Engineer: The target is a Cro/C1-type helix-turn-helix DNA-binding domain protein from Butyrivibrio: MNVGEKIGYYAKQKKVTLRRLASESGINYNTLYAIVSRNSNRVSDENIKSIAKVLGIPAEDLETDTPLREVAELSDAELKLSATINSIVGLSTGKDKEDKLYLINSFLEAQSALISDCYNAMKR

The starting binder is an antibody Fv, numbered sequentially along each chain: VH: EVQLQQSGAELVRPGASVKLSCKASGYTFTKYNMHWVKQTPVHGLEWIGAIFTRDLLTVYNQKFKGKATLTADISSTTAYMELRSLTSEDSAVYFCISINKNGSEDYWGQGTTLTVSS VL: DIVMTQSPSSLAVSAGEKVTLSCKSSQSVFDDEYDEDDLAWYQQKPGLSPTLLIYWAFTLYSGVPDRFTGSGSGTDFTLTITSVQAEDLAVYYCKQDYGELTFGGGTKLEIK

The predicted pose of the binder on its target:
């Protein structure tokens, strides 16, 4: 997600209107509206810092190359799981595809406890 | 083919509420913002507000804050506008407009005529 | 809010004449991300929805006849119809979407 997309996302989550966000950050409302409505990535570092302060998040969380914080906590284990899921889905070909997809869904449900255990181990 | 199909004409009594719909098809719904506009002979075209279909964040013209509520269902690619506490001043043609991020494409619904009469 | 002011409010011309419509914004609508003015022109024929004629101040929308020409920048914009046809009977609106959408009051074009 780029900067404009992240601002819209966090404004929605934090229940902050764009008018309040503009007023409290000291940014012109039309400028902020344009950033969010267009999913703009051209936002100055000063505006990023001001917006983040009002939203109550670190300024780095708004930058395009920064993943969502919770996604970053899971990135290695999540990537390994995604690769495993993709490999298993790749077996879903041919005339018994629906049966294979059913088995994949059952497999994912059975692995939920393992994913939780991996996550808890990472936090330690 | 891109199409914005709006719900049919409404005849309602003062004090009631109405929910208008705008069904989008033929394009990627989440790549466009959905706007709503009121048209009357006296005031011309007035922007009511928008819903950003990626995150469902809403923005309202201050004149219509409290009057209009915008929602959307991404799975059915349908946008809605609810107008409450209707008066004769709310009698108008209402358009939905889907506009891409850079303003190079837009699509208008056919309009919904709302008549508020006692 | 960005106020859009159109002039004239109406005019009547003979077919084949050149028509110039004005649209002025209360502040710049130039978007430096796209390097374009966020200014569009619409045609609304009687009983129909508006249709896009021009976006980015001068870029002709697909399928629009080339007798329609947009010009201007910043705050002052012009729509020109170089040889008016009978089917050009309509109300013409300008709109900005640099900020919250605002429309001009419209110009009604009649053919004598």
């Amino acid at each position: 997600m780029n900067v404009g997309e992240k601002i819209g996302y966090y404004a929605k989550q934090k229940k902050v209107t764009l008018r309040r966000l503009a007023s409290e950050s000291g940014i012109n409302y039309n400028t902020l509206y344009a950033i969010v409505s267009r999913n703009s990535n051209r936002v100055s570092d000063e505006n990023i810092k001001s917006i983040a302060k009002v939203l109550g998040i670190p300024a780095e969380d708004l930058e395009t190359d920064t993943p969502l914080r919770e996604v970053a906590e899971l990135s290695d284990a999540e990537l390994k799981l995604s690769a495993t899921i993709n490999s298993i889905v790749g077996l879903s070909t041919g005339k018994d595809k629906e049966d294979k997809l059913y088995l994949i869904n059952s497999f994912l449900e059975a692995q939920s406890a393992l994913i939780s255990d991996c996550y808890n181990a990472m936090k330690r | 083919e891109v199409q914005l199909q709006q719900s049919g004409a409404e005849l309602v009594r003062p004090g009631a509420s109405v929910k208008l719909s705008c069904k989008a098809s033929g394009y990627t719904f989440t790549k466009y913002n959905m706007h709503w506009v009121k048209q009357t002979p006296v005031h011309g075209l007035e922007w009511i507000g928008a819903i950003f279909t990626r995150d469902l964040l809403t923005v309202y013209n201050q004149k219509f804050k409290g009057k209009a509520t915008l929602t959307a269902d991404i799975s059915s690619t349908t946008a809605y506008m609810e107008l409450r506490s209707l008066t004769s001043e709310d009698s108008a043609v209402y358009f939905c407009i889907s506009i891409n991020k850079n303003g190079s494409e837009d699509y208008w619904g056919q309009g919904t005529t709302l008549t508020v009469s006692s | 809010d960005i106020v859009m002011t159109q002039s004239p409010s109406s005019l009547a011309v003979s077919a084949g004449e050149k028509v110039t419509l004005s649209c002025k914004s209360s502040q710049s609508v130039f978007d430096d991300e796209y390097d374009e003015d966020d200014l569009a022109w619409y045609q609304q024929k009687p009983g129909l929805s508006p249709t896009l004629l021009i976006y980015w101040a001068f870029t002709l929308y697909s399928g629009v006849p080339d007798r329609f020409t947009g010009s201007g920048s910043g705050t002052d914009f012009t729509l020109t119809i170089t040889s008016v046809q009978a089917e050009d009977l309509a109300v013409y609106y300008c709109k900005q979407d640099y900020g919250e959408l605002t429309f001009g009051g419209g110009t009604k074009l009649e053919i004598k």

Where does it sit?

Analyst: On the target's helical stretches Gly4 to Lys12, Leu18 to Arg19 and Tyr29 to Arg38, and on the loop from Asn39 to Arg42. Residues marked VH or VL belong to the antibody, and the rest to the target. All structures and outcomes here are computed, and none is measured in an assay.

Engineer: VH Lys101 in CDR-H3 packs against Arg38 and Asn39. What does VH Lys101Tyr do?

Analyst: Predicted affinity falls sharply. Tyrosine keeps contact with Arg38 and adds a backbone hydrogen bond to it, but leaves Asn39. A rigid ring may be too bulky here.

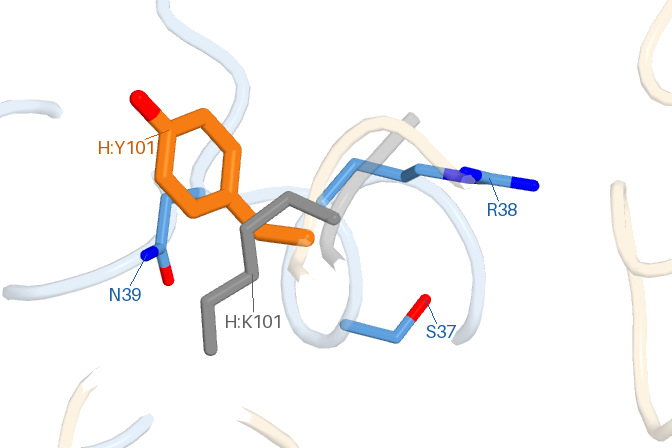
VH Lys101Tyr beside Ser37, Arg38 and Asn39, with the old side chain gray, the new one orange and target residues blue. The close-ups each come from a single predicted structure, whose polar contacts are dashed; the text counts only contacts that most of the models share.

Engineer: In CDR-L3, the backbone of VL Tyr98 hydrogen-bonds to Arg38. How does VL Tyr98Pro fare?

Analyst: It is predicted to be very damaging. The bond disappears, and proline only grazes Asn30. Its ring probably forces the backbone out of the shape that holds Arg38.

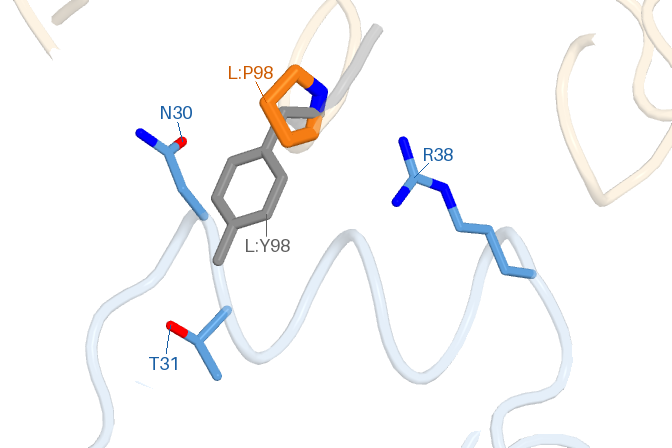
VL Tyr98Pro with Asn30, Thr31 and Arg38.

Engineer: VL Glu100, in the same loop, forms a salt bridge with Arg19, hydrogen-bonds to Tyr29 and packs against Tyr29 and Tyr33. And VL Glu100Pro?

Analyst: The modelled interface improves, making this the baseline. Proline gives up the polar bonds but still lies against both tyrosines. A nonpolar ring likely suits that aromatic surface, and may also steady the loop.

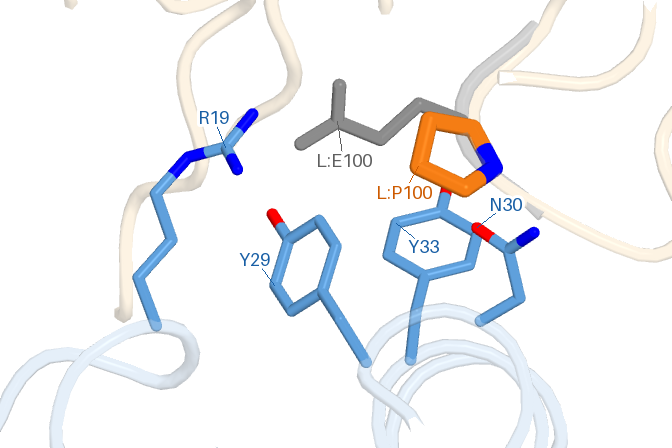
VL Glu100Pro with Arg19, Tyr29, Asn30 and Tyr33.

Engineer: VL Asp38 in CDR-L1 has a salt bridge to the target's Arg38. What about VL Asp38Tyr?

Analyst: Predicted affinity rises, and the edit joins VL Glu100Pro in the baseline. Tyrosine packs against Arg38, which VH Lys101 stops touching. New hydrogen bonds run from VL Glu33 to the backbone of Asn41 and Arg42, and from VL Tyr34 to that of Arg38. Aromatic rings pair well with arginine, and this one may help seat the loop while VL Asp31 still supplies a salt bridge.

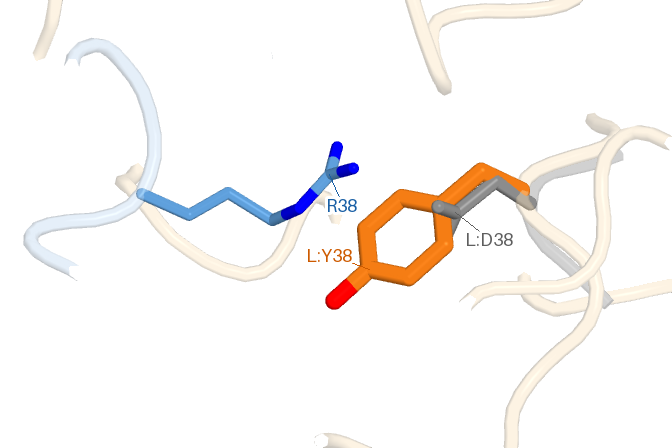
VL Asp38Tyr beside the target's Arg38.

Engineer: VH Lys101 now rests against Asn39. What happens with VH Lys101Ser?

Analyst: It is predicted to be tolerated, with no real gain, so the baseline stays. Serine touches Arg38 instead, and VH Asp55 loses its packing against Gly8 and Tyr9. The lysine's charge seems dispensable, which fits bulk being the earlier tyrosine's problem.

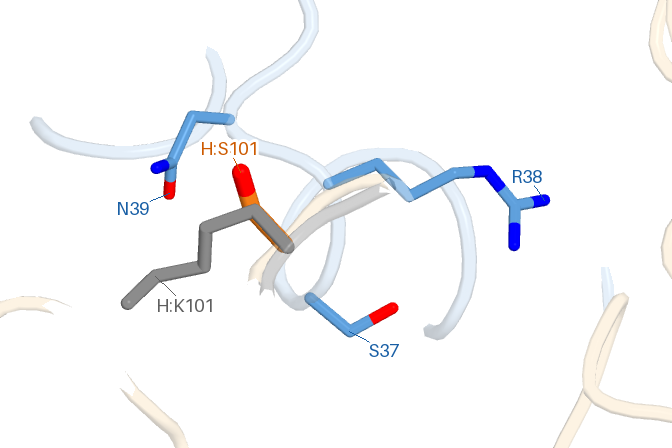
VH Lys101Ser with Ser37, Arg38 and Asn39.

Engineer: VH Asn33 in CDR-H1 hydrogen-bonds to the backbone of Ser37. Does VH Asn33His change anything?

Analyst: Predicted affinity holds about level, and asparagine stays. Histidine keeps the bond and packs against Ser37. VL Ile2 reaches Asn30, while VH Asp55 loses its packing on Gly8 and Tyr9. Either polar side chain apparently serves.

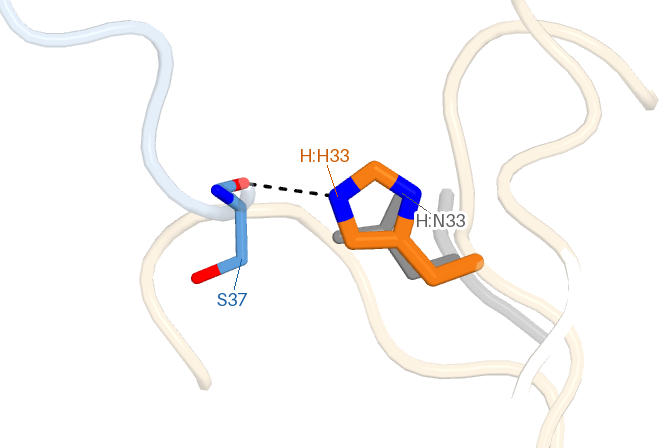
VH Asn33His beside Ser37.

Engineer: VH Leu57 in CDR-H2 lies against Gly8, Ala11, Lys12 and Leu18. How about VH Leu57Val?

Analyst: The modelled interface deteriorates. Valine retains Gly8 and Leu18 but misses Ala11 and Lys12. VH Arg54 gains a salt bridge to Glu5, yet loses its hydrogen bonds to Val36 and Asn39, as VH Asp55 does to Tyr9. Leucine's shape probably fills this patch better and positions its neighbours.

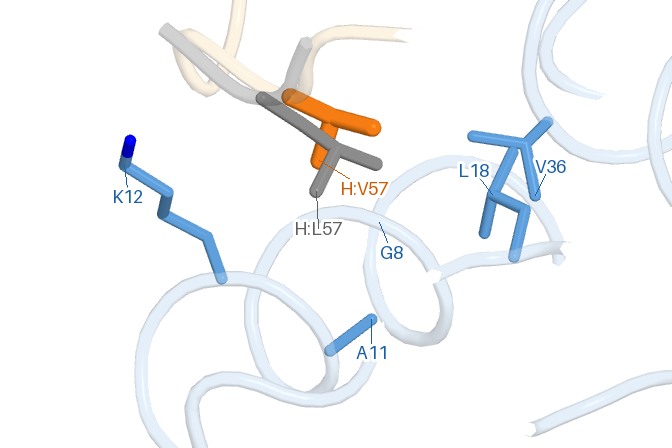
VH Leu57Val with Gly8, Ala11, Lys12, Leu18 and Val36.

Engineer: Nearby, VH Val59 contacts Leu18 and Tyr33. What comes of VH Val59Lys?

Analyst: Predicted affinity drops steeply. The variant cannot be placed reliably on the target, so its contacts are unknown. A long, charged side chain plausibly fits badly on this hydrophobic surface.

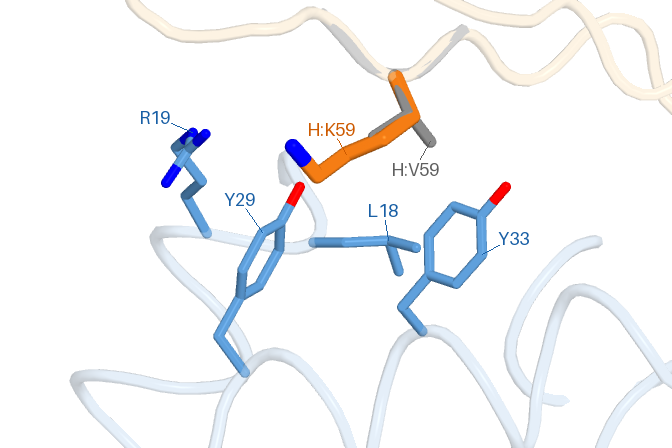
VH Val59Lys, laid onto the baseline's pose, with Leu18, Arg19, Tyr29 and Tyr33.

Engineer: VL Tyr38 packs against the target's Arg38. And VL Tyr38Trp?

Analyst: The modelled interface is about as good, and tyrosine stays. Tryptophan also packs against Arg38, and VH Lys101 regains that contact. VL Glu33 loses its packing on Ser40 and its bonds to the Asn41 and Arg42 backbone. The aromatic face seems to matter more than which ring supplies it.

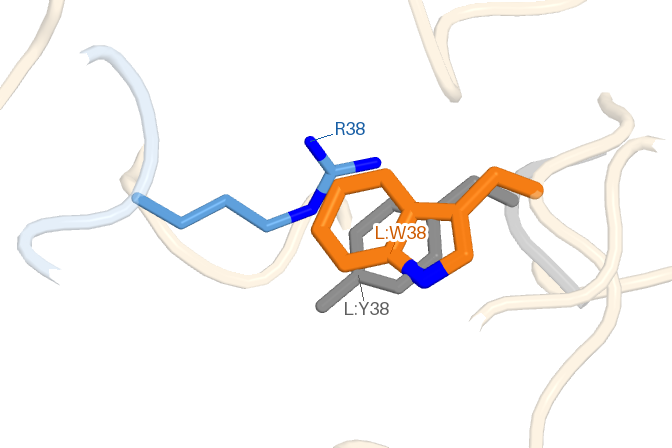
VL Tyr38Trp beside the target's Arg38.

Engineer: VL Gly99 in CDR-L3 just brushes Asn30 and Tyr33. What does VL Gly99Tyr give?

Analyst: It is predicted to be severely damaging. No dependable binding arrangement emerges, so the reason is a guess: there may be no room for a side chain, or the loop may need glycine's flexibility.

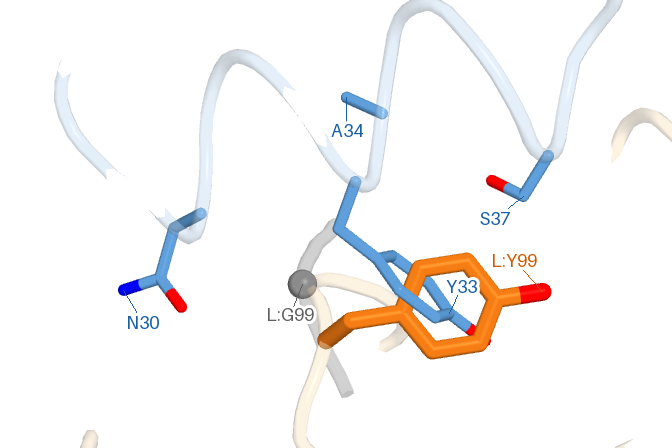
VL Gly99Tyr, laid onto the baseline's pose, with Asn30, Tyr33, Ala34 and Ser37.

Engineer: VL Asp97 hydrogen-bonds to Arg38 through its own backbone. What about VL Asp97Gly?

Analyst: Predicted affinity is essentially unchanged, so the baseline stands. Glycine makes the same bond, suggesting that the aspartate side chain adds little.

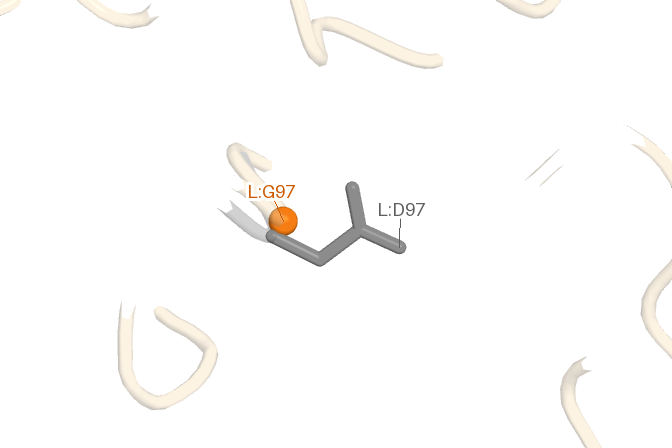
VL Asp97Gly, with no target residue close enough to be drawn.

Engineer: Back at VL Gly99, with its light touch on Asn30 and Tyr33, how does VL Gly99Val fare?

Analyst: The modelled interface deteriorates badly. Valine packs against Tyr29 and Tyr33 and makes a backbone hydrogen bond to Asn30, but the antibody shifts on the target. VH Val59 leaves Leu18, and VL Glu33 loses its packing on Ser40 and its bond to Asn41. As with tyrosine, a side chain here seems incompatible with the original fit.

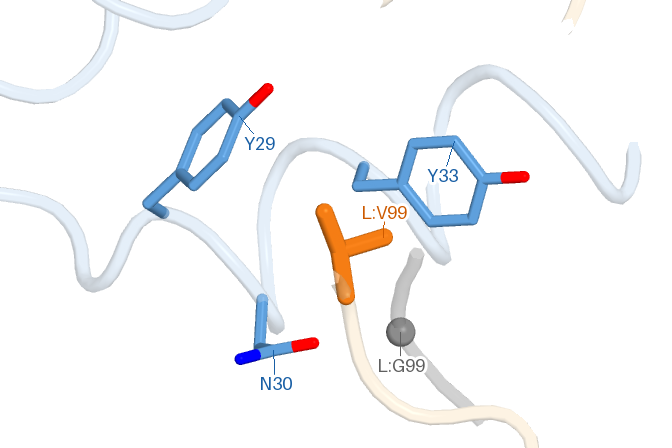
VL Gly99Val with Tyr29, Asn30 and Tyr33.

Engineer: What if VH Leu57Asn replaces the leucine covering Gly8, Ala11, Lys12 and Leu18?

Analyst: Predicted affinity falls. Asparagine hydrogen-bonds to the Gly8 backbone and touches Lys12, but gives up Ala11 and Leu18. Despite gains elsewhere, including VH Phe52 reaching Leu18, VH Arg54 and VH Asp55 lose their bonds to Val36 and Tyr9. An amide of similar size evidently makes a poor substitute for hydrophobic packing.

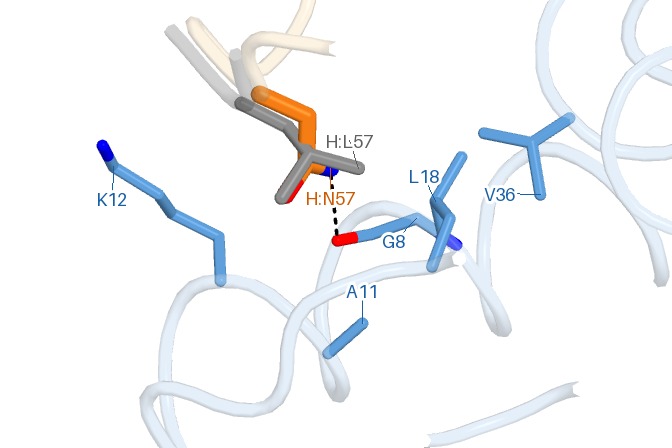
VH Leu57Asn with Gly8, Ala11, Lys12, Leu18 and Val36.

Engineer: VH Phe52 in CDR-H2 sits against Tyr33, Val36 and Ser37. And VH Phe52Asn?

Analyst: That is predicted to be highly damaging. Asparagine keeps no lasting contact with the target, and VH Arg54 trades its bonds to Val36 and Asn39 for the Glu5 salt bridge. The ring likely anchors this loop on the helix.

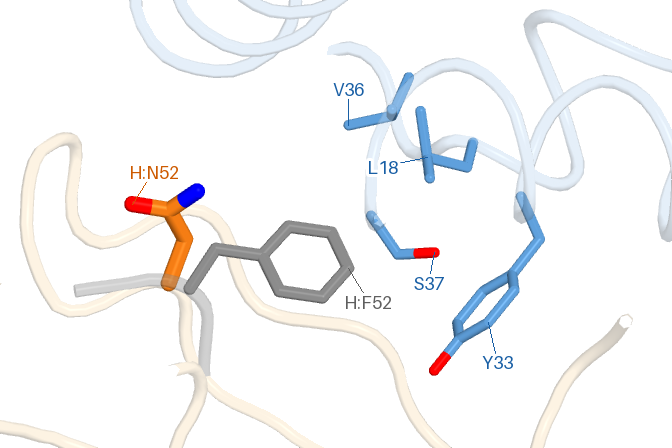
VH Phe52Asn with Leu18, Tyr33, Val36 and Ser37.

Engineer: What does VH Leu57His do to the leucine's patch of Gly8, Ala11, Lys12 and Leu18?

Analyst: Predicted affinity falls a long way. Histidine keeps all but Gly8, and VH Arg54 again swaps Val36 and Asn39 for the Glu5 salt bridge. The contacts alone don't explain so large a drop, though a flat, polar ring may match this patch poorly.

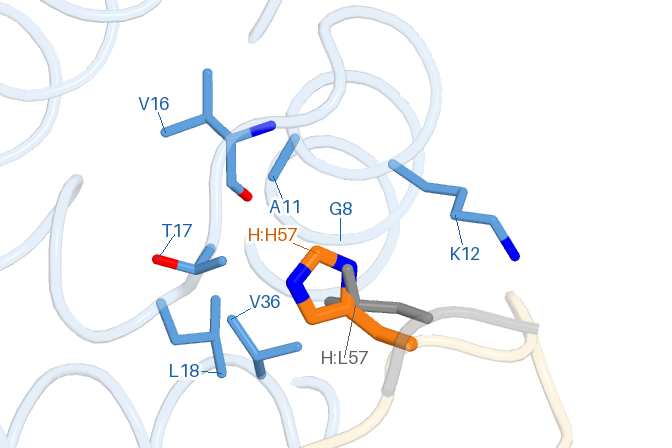
VH Leu57His with Gly8, Ala11, Lys12, Val16, Thr17, Leu18 and Val36.

Engineer: Which design comes out best?

Analyst: The one carrying VL Asp38Tyr/Glu100Pro. Its predicted affinity is far above the starting design's, and its interface is modelled with confidence. Its sequence is: VH: EVQLQQSGAELVRPGASVKLSCKASGYTFTKYNMHWVKQTPVHGLEWIGAIFTRDLLTVYNQKFKGKATLTADISSTTAYMELRSLTSEDSAVYFCISINKNGSEDYWGQGTTLTVSS VL: DIVMTQSPSSLAVSAGEKVTLSCKSSQSVFDDEYDEDYLAWYQQKPGLSPTLLIYWAFTLYSGVPDRFTGSGSGTDFTLTITSVQAEDLAVYYCKQDYGPLTFGGGTKLEIK

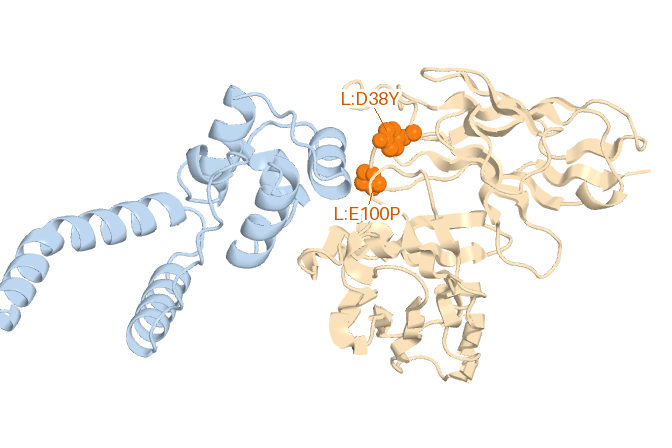
The final complex, with the target pale blue, the binder pale orange and the side chains that differ from the start as orange spheres.

Engineer: So what does this target want from a binder?

Analyst: The predictions favor nonpolar packing on its helices: phenylalanine at VH 52, leucine at VH 57, valine at VH 59 and proline at VL 100. Around Arg38, they favor tyrosine or tryptophan at VL 38, with the VL Asp31 salt bridge and the backbone bonds from VL 97 and 98 in place. There is some freedom in histidine at VH 33, serine at VH 101 and glycine at VL 97.

They disfavor replacing VL Gly99, proline at VL 98, a bulky ring at VH 101, a shorter side chain at VH 57, and polar or charged residues at VH 52, 57 or 59. An added hydrogen bond or salt bridge does not appear to make up for disturbing that fit.